# Side-chain swaps in a minibinder for pyridoxamine 5'-phosphate oxidase

The target was a bacterial pyridoxamine 5'-phosphate oxidase.

Target sequence: MIKDKHMPALQGMFPSWITSCSSDGEPNTTVISQIWYVDENHVALSFQFFNKTKKNISENPYAYATISDPSTLKQYNLELKFDHEETEGELFDEMDMKLQAIASMTGMTGIFKLRAADVYKVISISE

Starting minibinder: SDAELRARVQQRLAEAFTRLLERGQPASAFVKELRAEARRYGWSYERIMRVALPVFARVEAEFRRRQ

Backbone model:
């Protein structure tokens, strides 16, 4: 599913948009803090705050994300299905390390804490 | 075809959602339209939601640019 051409947009450095909706169909679109490659069929998302997206996903696991290649500005649209959440382990530790590295480069060491790595299955990618 | 039906449903939802946003109406007013569309074709709520999500994303992005 995920190809080499998509990889620049999955480096966690550039904010992305995610759209979800409640079980009643009420939509919500917000900025994702980070989106990272996991494998050819999965990505991991992080959120810094409690938000409507996490509530919506608990009621309806489908979401739609728009990600951007920061060098070419090419956009990709991902249809996503929530799979599971990780609060510890290799993926979580790697994501937290990347978060802390970003915080260090921007002079904000120790300010941000990774709450969870939310793993989503990539159902489709379009332009 | 299924692709043509999906596109037609998405166009109707886009028009309805755009009108909702332009009139400042609550999202609850749109829930009835989603459910009616699902019933019209015998679609599950999961199916109509998957069809609708890209529409919500596109329409909201366009609306934000106008603000």
């Amino acid at each position: 599913m995920i190809k080499d051409k998509h990889m620049p947009a999955l480096q966690g450095m550039f904010p992305s948009w995610i759209t979800s909706c409640s079980s009643d169909g009420e939509p919500n679109t917000t900025v994702i803090s980070q989106i990272w490659y996991v494998d050819e069929n999965h990505v991991a998302l992080s959120f810094q705050f409690f938000n409507k997206t996490k509530k919506n996903i608990s009621e309806n696991p489908y979401a739609y994300a728009t990600i951007s290649d920061p060098s070419t500005l090419k956009q990709y649209n991902l249809e996503l299905k929530f799979d599971h959440e990780e609060t510890e382990g290799e993926l979580f530790d790697e994501m937290d390390m990347k978060l802390q590295a970003i915080a260090s480069m921007t002079g904000m060491t120790g300010i941000f804490k990774l709450r969870a790595a939310d793993v989503y299955k990539v159902i489709s990618i379009s332009e | 075809s299924d692709a043509e039906l999906r596109a037609r449903v998405q166009q109707r939802l886009a028009e309805a959602f755009t009108r909702l946003l332009e009139r400042g109406q609550p999202a609850s007013a749109f829930v009835k339209e989603l459910r009616a569309e699902a019933r019209r074709y015998g679609w599950s709520y999961e199916r109509i939601m998957r069809v609708a999500l890209p529409v919500f994303a596109r329409v909201e992005a366009e609306f934000r640019r106008r603000q």

All structures and outcomes here come from computer predictions, and none was confirmed by experiment.

## The middle of helix 3

The first mutant, A52Y, replaced a small alanine in the binder's third helix with tyrosine. Ala52 had no assignable contacts, since the starting design could not be placed reliably on the target. Predicted affinity increased greatly, and this mutant became the reference. Tyr52 lay against the target's Cys21, Gly25 and Pro27 and formed a hydrogen bond to the Gly25 backbone. Glycine leaves its backbone accessible and proline pairs well with aromatic rings, so tyrosine probably supplied an anchor that alanine could not.

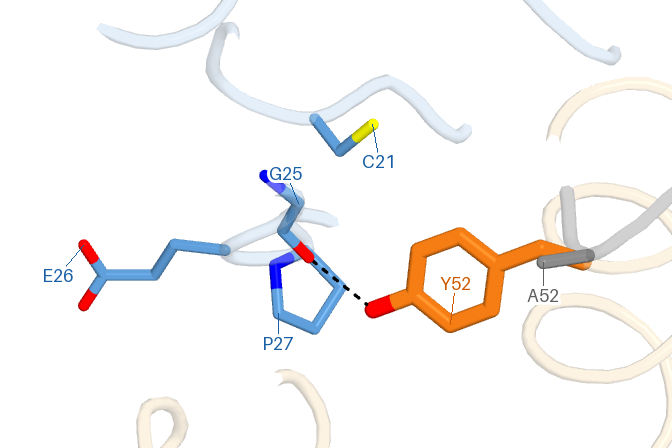
A52Y, with the old side chain in gray, the new one in orange, and target residues Cys21, Gly25, Glu26 and Pro27 in blue. Throughout, dashed lines are the polar contacts of just the one model drawn; the discussion ignores those that don't recur across predictions.

Next door, L53F changed a leucine that rested on the target's Ser20, Cys21, Tyr62 and Ala63. The mutant was far inferior by the score and was dropped. No dependable binding arrangement emerged. Both side chains are hydrophobic, so the likely difficulty was shape, with a broad, rigid ring fitting less well than leucine's compact fork.

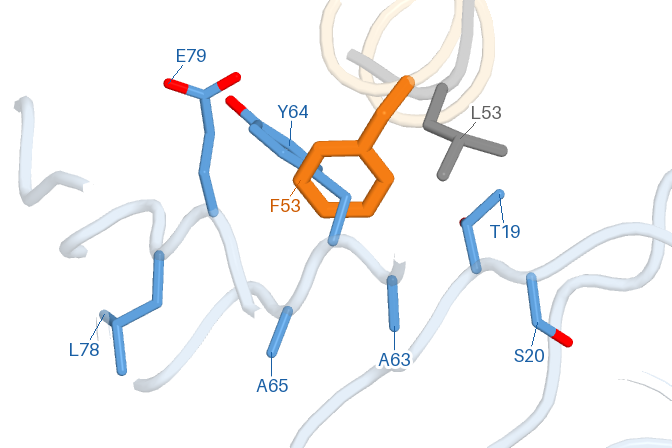
L53F laid onto the reference pose, near target residues Thr19, Ser20, Ala63 and Tyr64.

Y52F removed the hydroxyl from binder Tyr52, which touched target Cys21 and Pro27 and was hydrogen-bonded to Gly25. Predicted affinity decreased sharply, so the tyrosine stayed. The binder's placement became uncertain even though the ring was still present, suggesting that the hydroxyl's bond to the target backbone was central to the anchor.

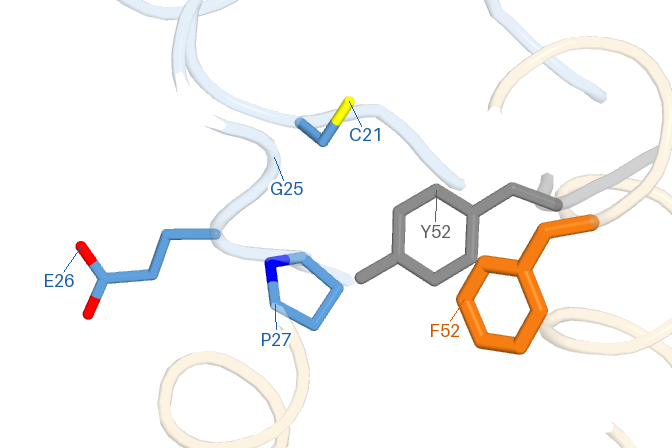
Y52F superimposed on the reference pose, with target Cys21, Gly25, Glu26 and Pro27.

## Positions across the three helices

In helix 2, A27V enlarged an alanine that leaned on the target's Glu26. This mutant was inferior by the score and was set aside. It had no well-defined position on the target, leaving no new contacts to explain why such a modest change hurt.

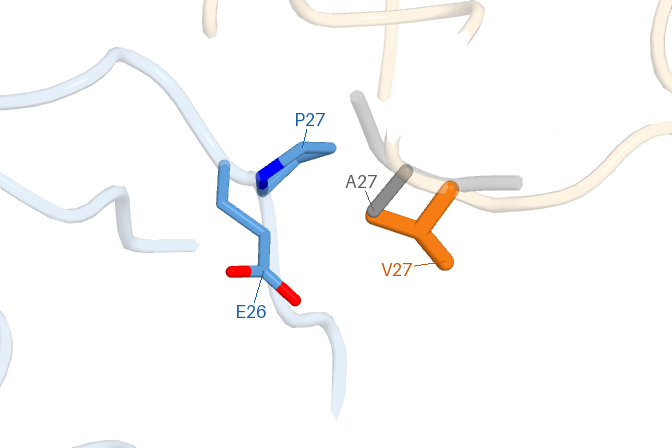
A27V beside target residues Glu26 and Pro27.

P54R exchanged a helix 3 proline, which sat against target Tyr64, for arginine. The result was a large decrease in predicted affinity, and the binder no longer docked convincingly. Proline is often unwelcome within a helix, but here its compact ring may have suited the tyrosine surface, or its effect on the backbone may have positioned neighboring side chains. A long, charged arginine would be unlikely to reproduce either role.

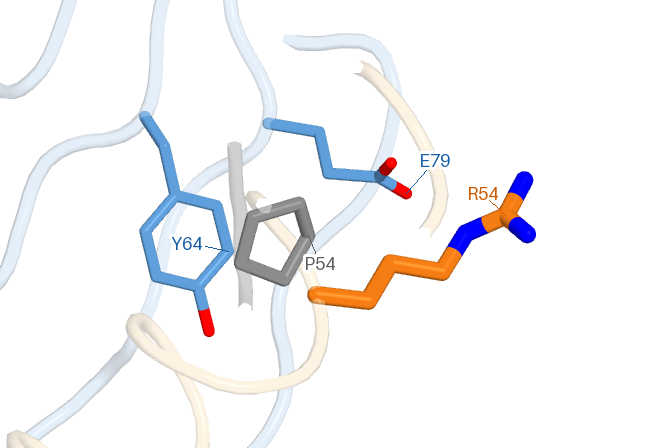
P54R overlaid on the reference pose, next to target Tyr64 and Glu79.

Over in helix 1, R23N altered an arginine with no consistent contact to the target. Predicted affinity was essentially unchanged, and the reference kept Arg23. The asparagine found no lasting partner either, so length and charge seemed to matter little at this spot.

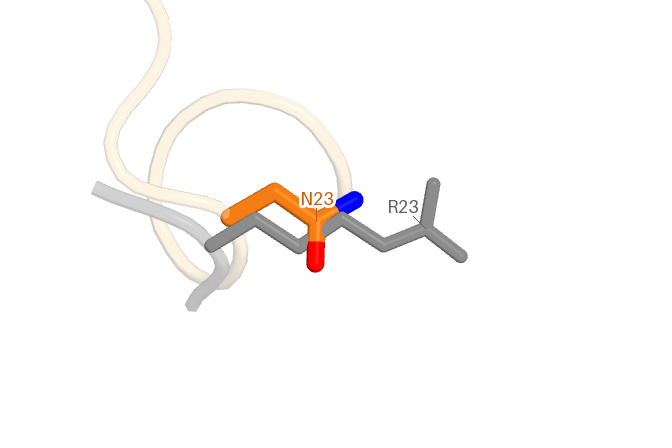
R23N on the binder, with no target residue near enough to draw.

## Helix 3 and the target's Asn60 to Tyr64 stretch

A57D put an aspartate where the binder's alanine met target Thr19 and Tyr64. By the score, the mutant was far inferior, and the model could not settle on a complex. A methyl group can tuck closely against a tyrosine, whereas aspartate needs more room and is costly to strip of water. Either size or charge could have been responsible.

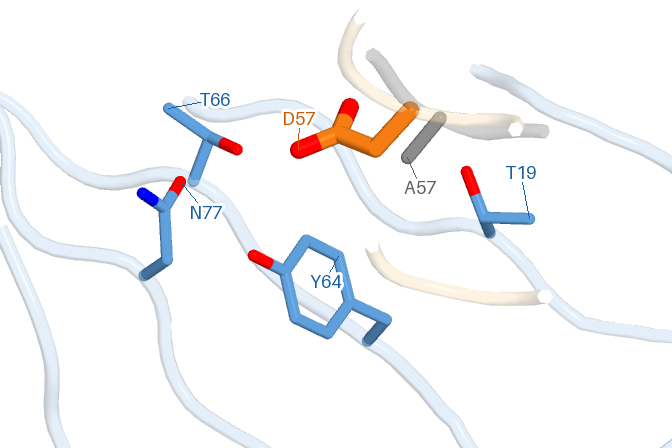
A57D placed on the reference pose, among target Thr19, Tyr64, Thr66 and Asn77.

L53Q offered a polar glutamine to the patch that binder Leu53 covered, formed by target Ser20, Cys21, Tyr62 and Ala63. Predicted affinity decreased steeply, with no trustworthy docking left to inspect. Glutamine is close to leucine in size, so the loss pointed to a need for a nonpolar side chain here.

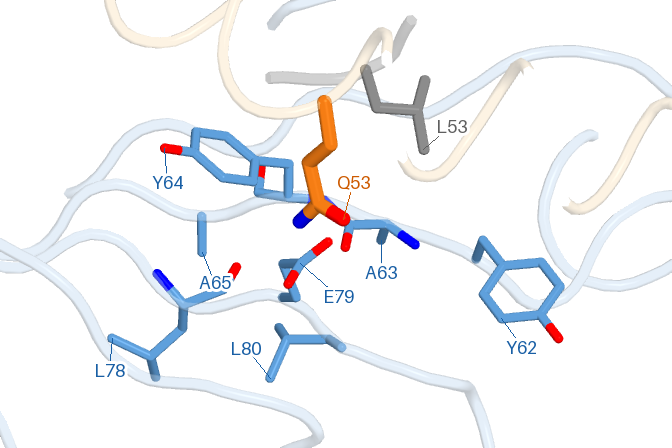
L53Q laid onto the reference pose, with target residues including Tyr62, Ala63, Tyr64 and Glu79.

Near the start of helix 3, Y45L replaced a tyrosine that touched target Asn60 and formed hydrogen bonds with both that residue and the backbone of target Ser23. The swap proved inferior by the score and was not kept. Leu45 only grazed Ser23, although binder Leu53 picked up a contact with target Thr19. Leucine is shorter and has no side-chain group for hydrogen bonding, so the missing polar links probably caused the decline.

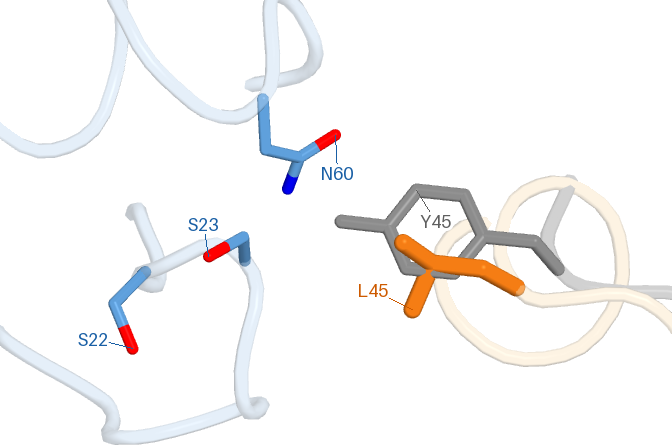
Y45L near target residues Ser22, Ser23 and Asn60.

## In and around the binding face

I48F introduced phenylalanine at a helix 3 isoleucine that made no persistent contact with the target. The mutant was far superior by the score, making A52Y+I48F the reference. Phe48 did not engage the target either, but contacts shifted elsewhere. Binder Phe17 and Leu20 now reached target Pro27, and binder Tyr45 met target Tyr62. Meanwhile, binder Ala27 and Val31 stopped packing against target Glu26 and Gly25, respectively, and binder Glu46 lost its hydrogen bond to target Tyr62. The larger ring may have adjusted how the helices sat together, bringing helix 1 into the interface.

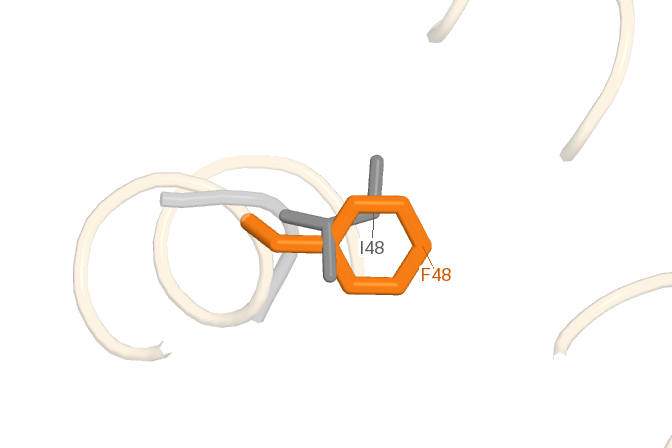
I48F on the binder, with no target residue close enough to appear.

In this new background, A57K placed lysine at the alanine touching target Tyr64. A large decrease in predicted affinity followed, and the binder lacked a reliable pose. With both a negative and a positive replacement faring badly, the sign of the charge was an unlikely cause. The site more probably had little tolerance for extra bulk or for any buried charge.

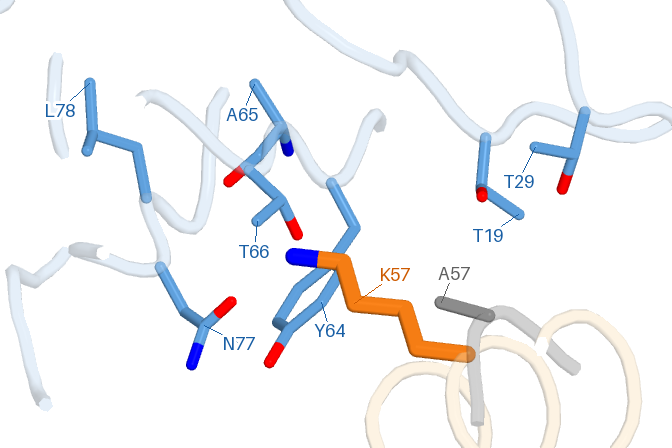
A57K superimposed on the reference pose, with nearby target residues including Thr19, Thr29, Tyr64 and Thr66.

A27I returned to the helix 2 alanine, which now made a backbone hydrogen bond with target Glu26. The mutant was about level with the reference by the score and was not adopted. Ile27 rested on target Pro27 instead, and binder Leu53 gained contact with target Cys21, apparently an even trade. Isoleucine's tolerance argued against simple crowding as the reason for valine's earlier loss, though the two were tested in different backgrounds.

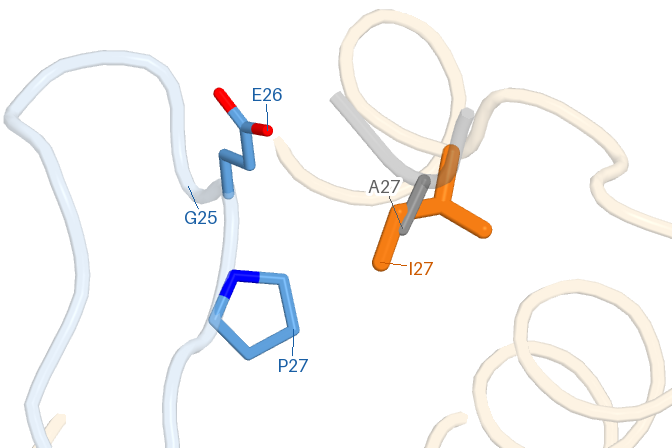
A27I alongside target Gly25, Glu26 and Pro27.

## Facing the target's Thr19 to Asn28 stretch

Y52W substituted tryptophan for the tyrosine that spanned target Cys21, Gly25 and Pro27 and bonded to the glycine's backbone. Predicted affinity decreased greatly, and no clear binding mode remained. Tryptophan can donate a hydrogen bond, but from a different place on a wider ring system, so it probably could not match tyrosine's geometry.

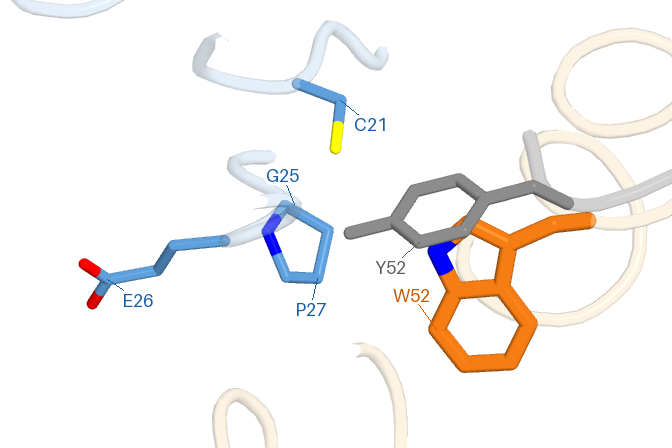
Y52W with target residues Cys21, Gly25, Glu26 and Pro27.

The same residue went into the adjacent position in L53W, where leucine now contacted target Thr19, Ser20, Tyr62 and Ala63. This mutant came out far inferior by the score, and its location on the target was unresolved. As with phenylalanine, being hydrophobic was not enough, and the bulky ring likely kept the helix from seating well.

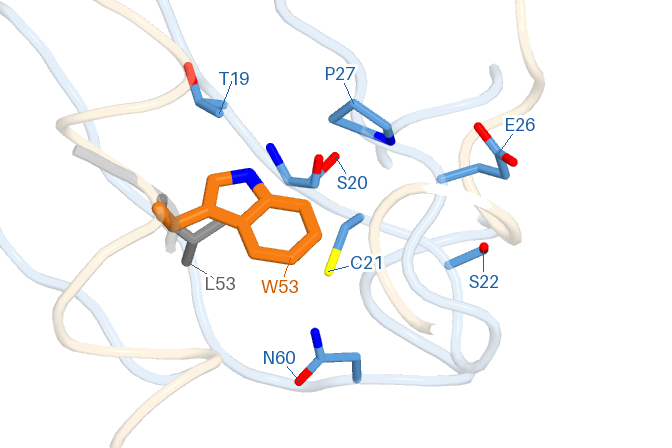
L53W overlaid on the reference pose, near target residues including Thr19, Ser20, Cys21 and Pro27.

One helical turn along, F56M replaced a phenylalanine lying across target Thr19, Pro27 and Asn28. Predicted affinity decreased by a wide margin. Met56 held on to Pro27 alone, and binder Leu20 and Tyr52 both lost touch with that proline. Binder Leu53 gained target Cys21, and binder Glu60 formed a hydrogen bond to target Thr29, but these did not compensate. The flat ring seemed both to cover the surface and to support its neighbors better than flexible methionine could.

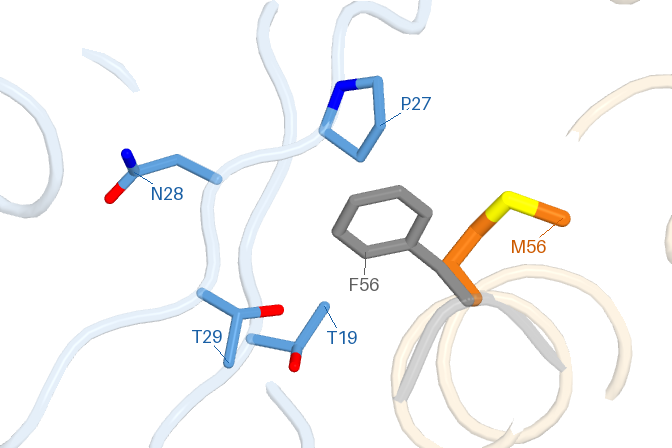
F56M facing target Thr19, Pro27, Asn28 and Thr29.

## Toward the binder's termini

L5F changed a leucine early in helix 1 that had no regular partner on the target. Predicted affinity held roughly steady, and Leu5 was retained. Phe5 also stayed out of the interface. Unlike position 48, this site apparently gave an added ring no useful indirect influence.

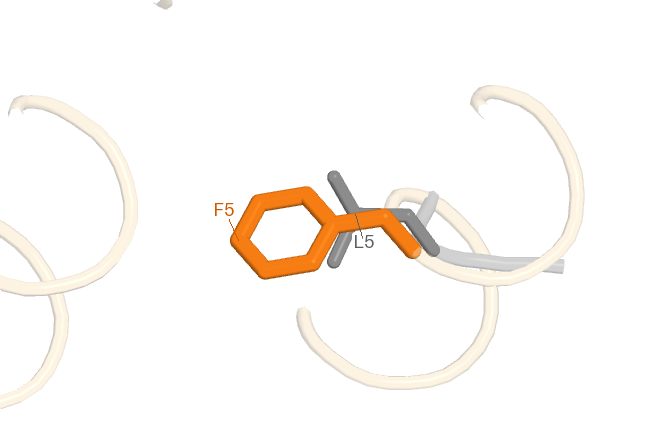
L5F on the binder, with no target residue within drawing range.

Late in helix 3, E60M swapped a glutamate resting against target Thr29 for methionine. The mutant was inferior by the score, so Glu60 stayed. Met60 still touched Thr29, and binder Leu53 added target Cys21, so the contacts did not explain the loss. A polar side chain may simply have been better suited to the threonine's surroundings.

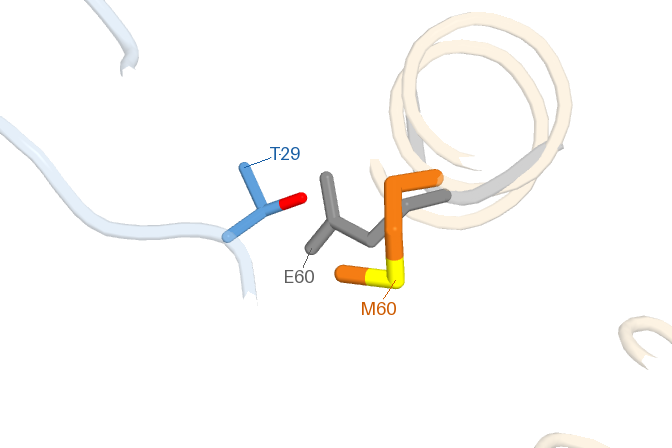
E60M next to target residue Thr29.

## Around the target's Cys21

Y52D put aspartate in place of binder Tyr52, with its ring against target Cys21 and Pro27 and its hydrogen bond to Gly25. Predicted affinity decreased heavily, and the binder could not be positioned with any certainty. Aspartate is short and, when charged, cannot donate a hydrogen bond from its side chain, so it presumably supplied neither the packing nor the backbone link.

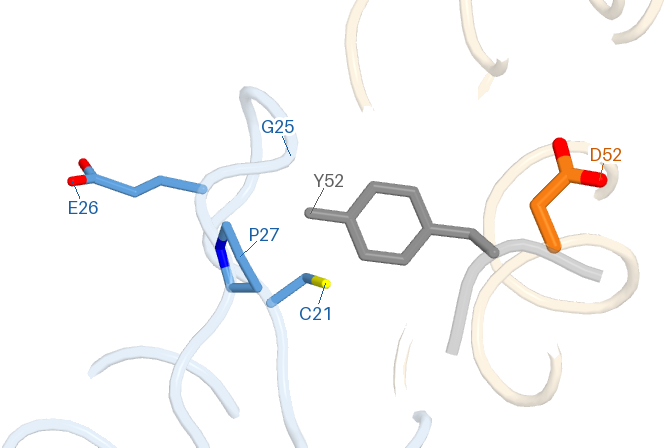
Y52D near target Cys21, Gly25, Glu26 and Pro27.

L53F was then tried with Phe48 present, replacing the leucine that touched target Thr19, Ser20, Tyr62 and Ala63. It was again far inferior by the score. This time a defined complex was predicted, in which Phe53 kept those partners and added target Cys21 and Tyr64. Binder Val31 regained target Gly25 and binder Glu46 recovered its hydrogen bond to target Tyr62, while binder Phe56 lost target Asn28. The ring may have nudged the helix into a poorer fit, a reminder that touching more residues need not improve a design.

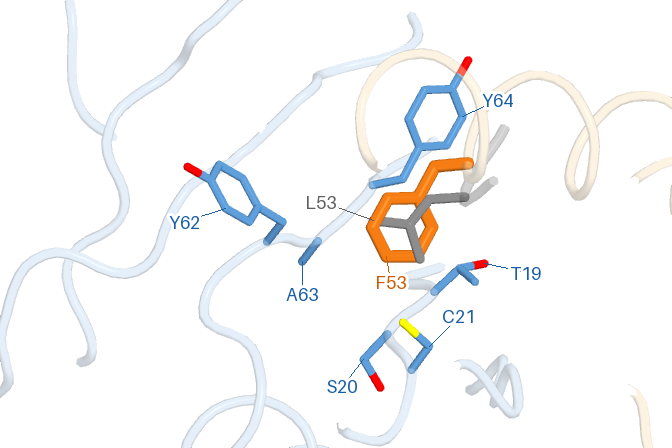
L53F among target Thr19, Ser20, Cys21, Tyr62, Ala63 and Tyr64.

## The interface as a whole

The best design was A52Y+I48F, whose predicted affinity was greatly increased over the start and whose interface was modelled with confidence.

Its sequence: SDAELRARVQQRLAEAFTRLLERGQPASAFVKELRAEARRYGWSYERFMRVYLPVFARVEAEFRRRQ

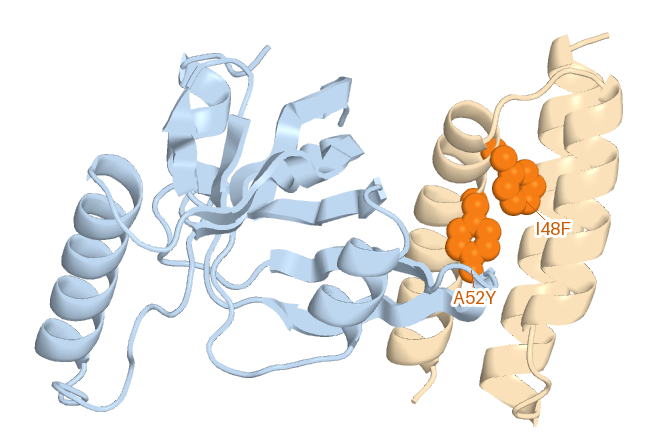
The whole final complex, with the target in pale blue, the binder in pale orange, and the side chains from A52Y+I48F as orange spheres.

The predictions favored an interface carried by binder helix 3. Position 52 called for tyrosine, combining a ring against target Cys21 and Pro27 with a hydrogen bond to the Gly25 backbone. Position 53 did best with a medium-sized, nonpolar leucine, and position 56 with a flat phenylalanine over target Thr19, Pro27 and Asn28. The binder's compact Pro54 and Ala57 suited target Tyr64.

Around that center, the predictions preferred a hydrogen-bonding Tyr45 by target Asn60 and a polar Glu60 by target Thr29. They also strongly favored binder Phe48, which seemed to act through the binder's own packing.

The swaps to avoid, according to the predictions, were phenylalanine, tryptophan or aspartate at binder position 52, aromatic rings or glutamine at 53, and larger, charged residues at 54 or 57. Methionine at 56 or 60, leucine at 45 and, in the background tested, valine at 27 were also disfavored.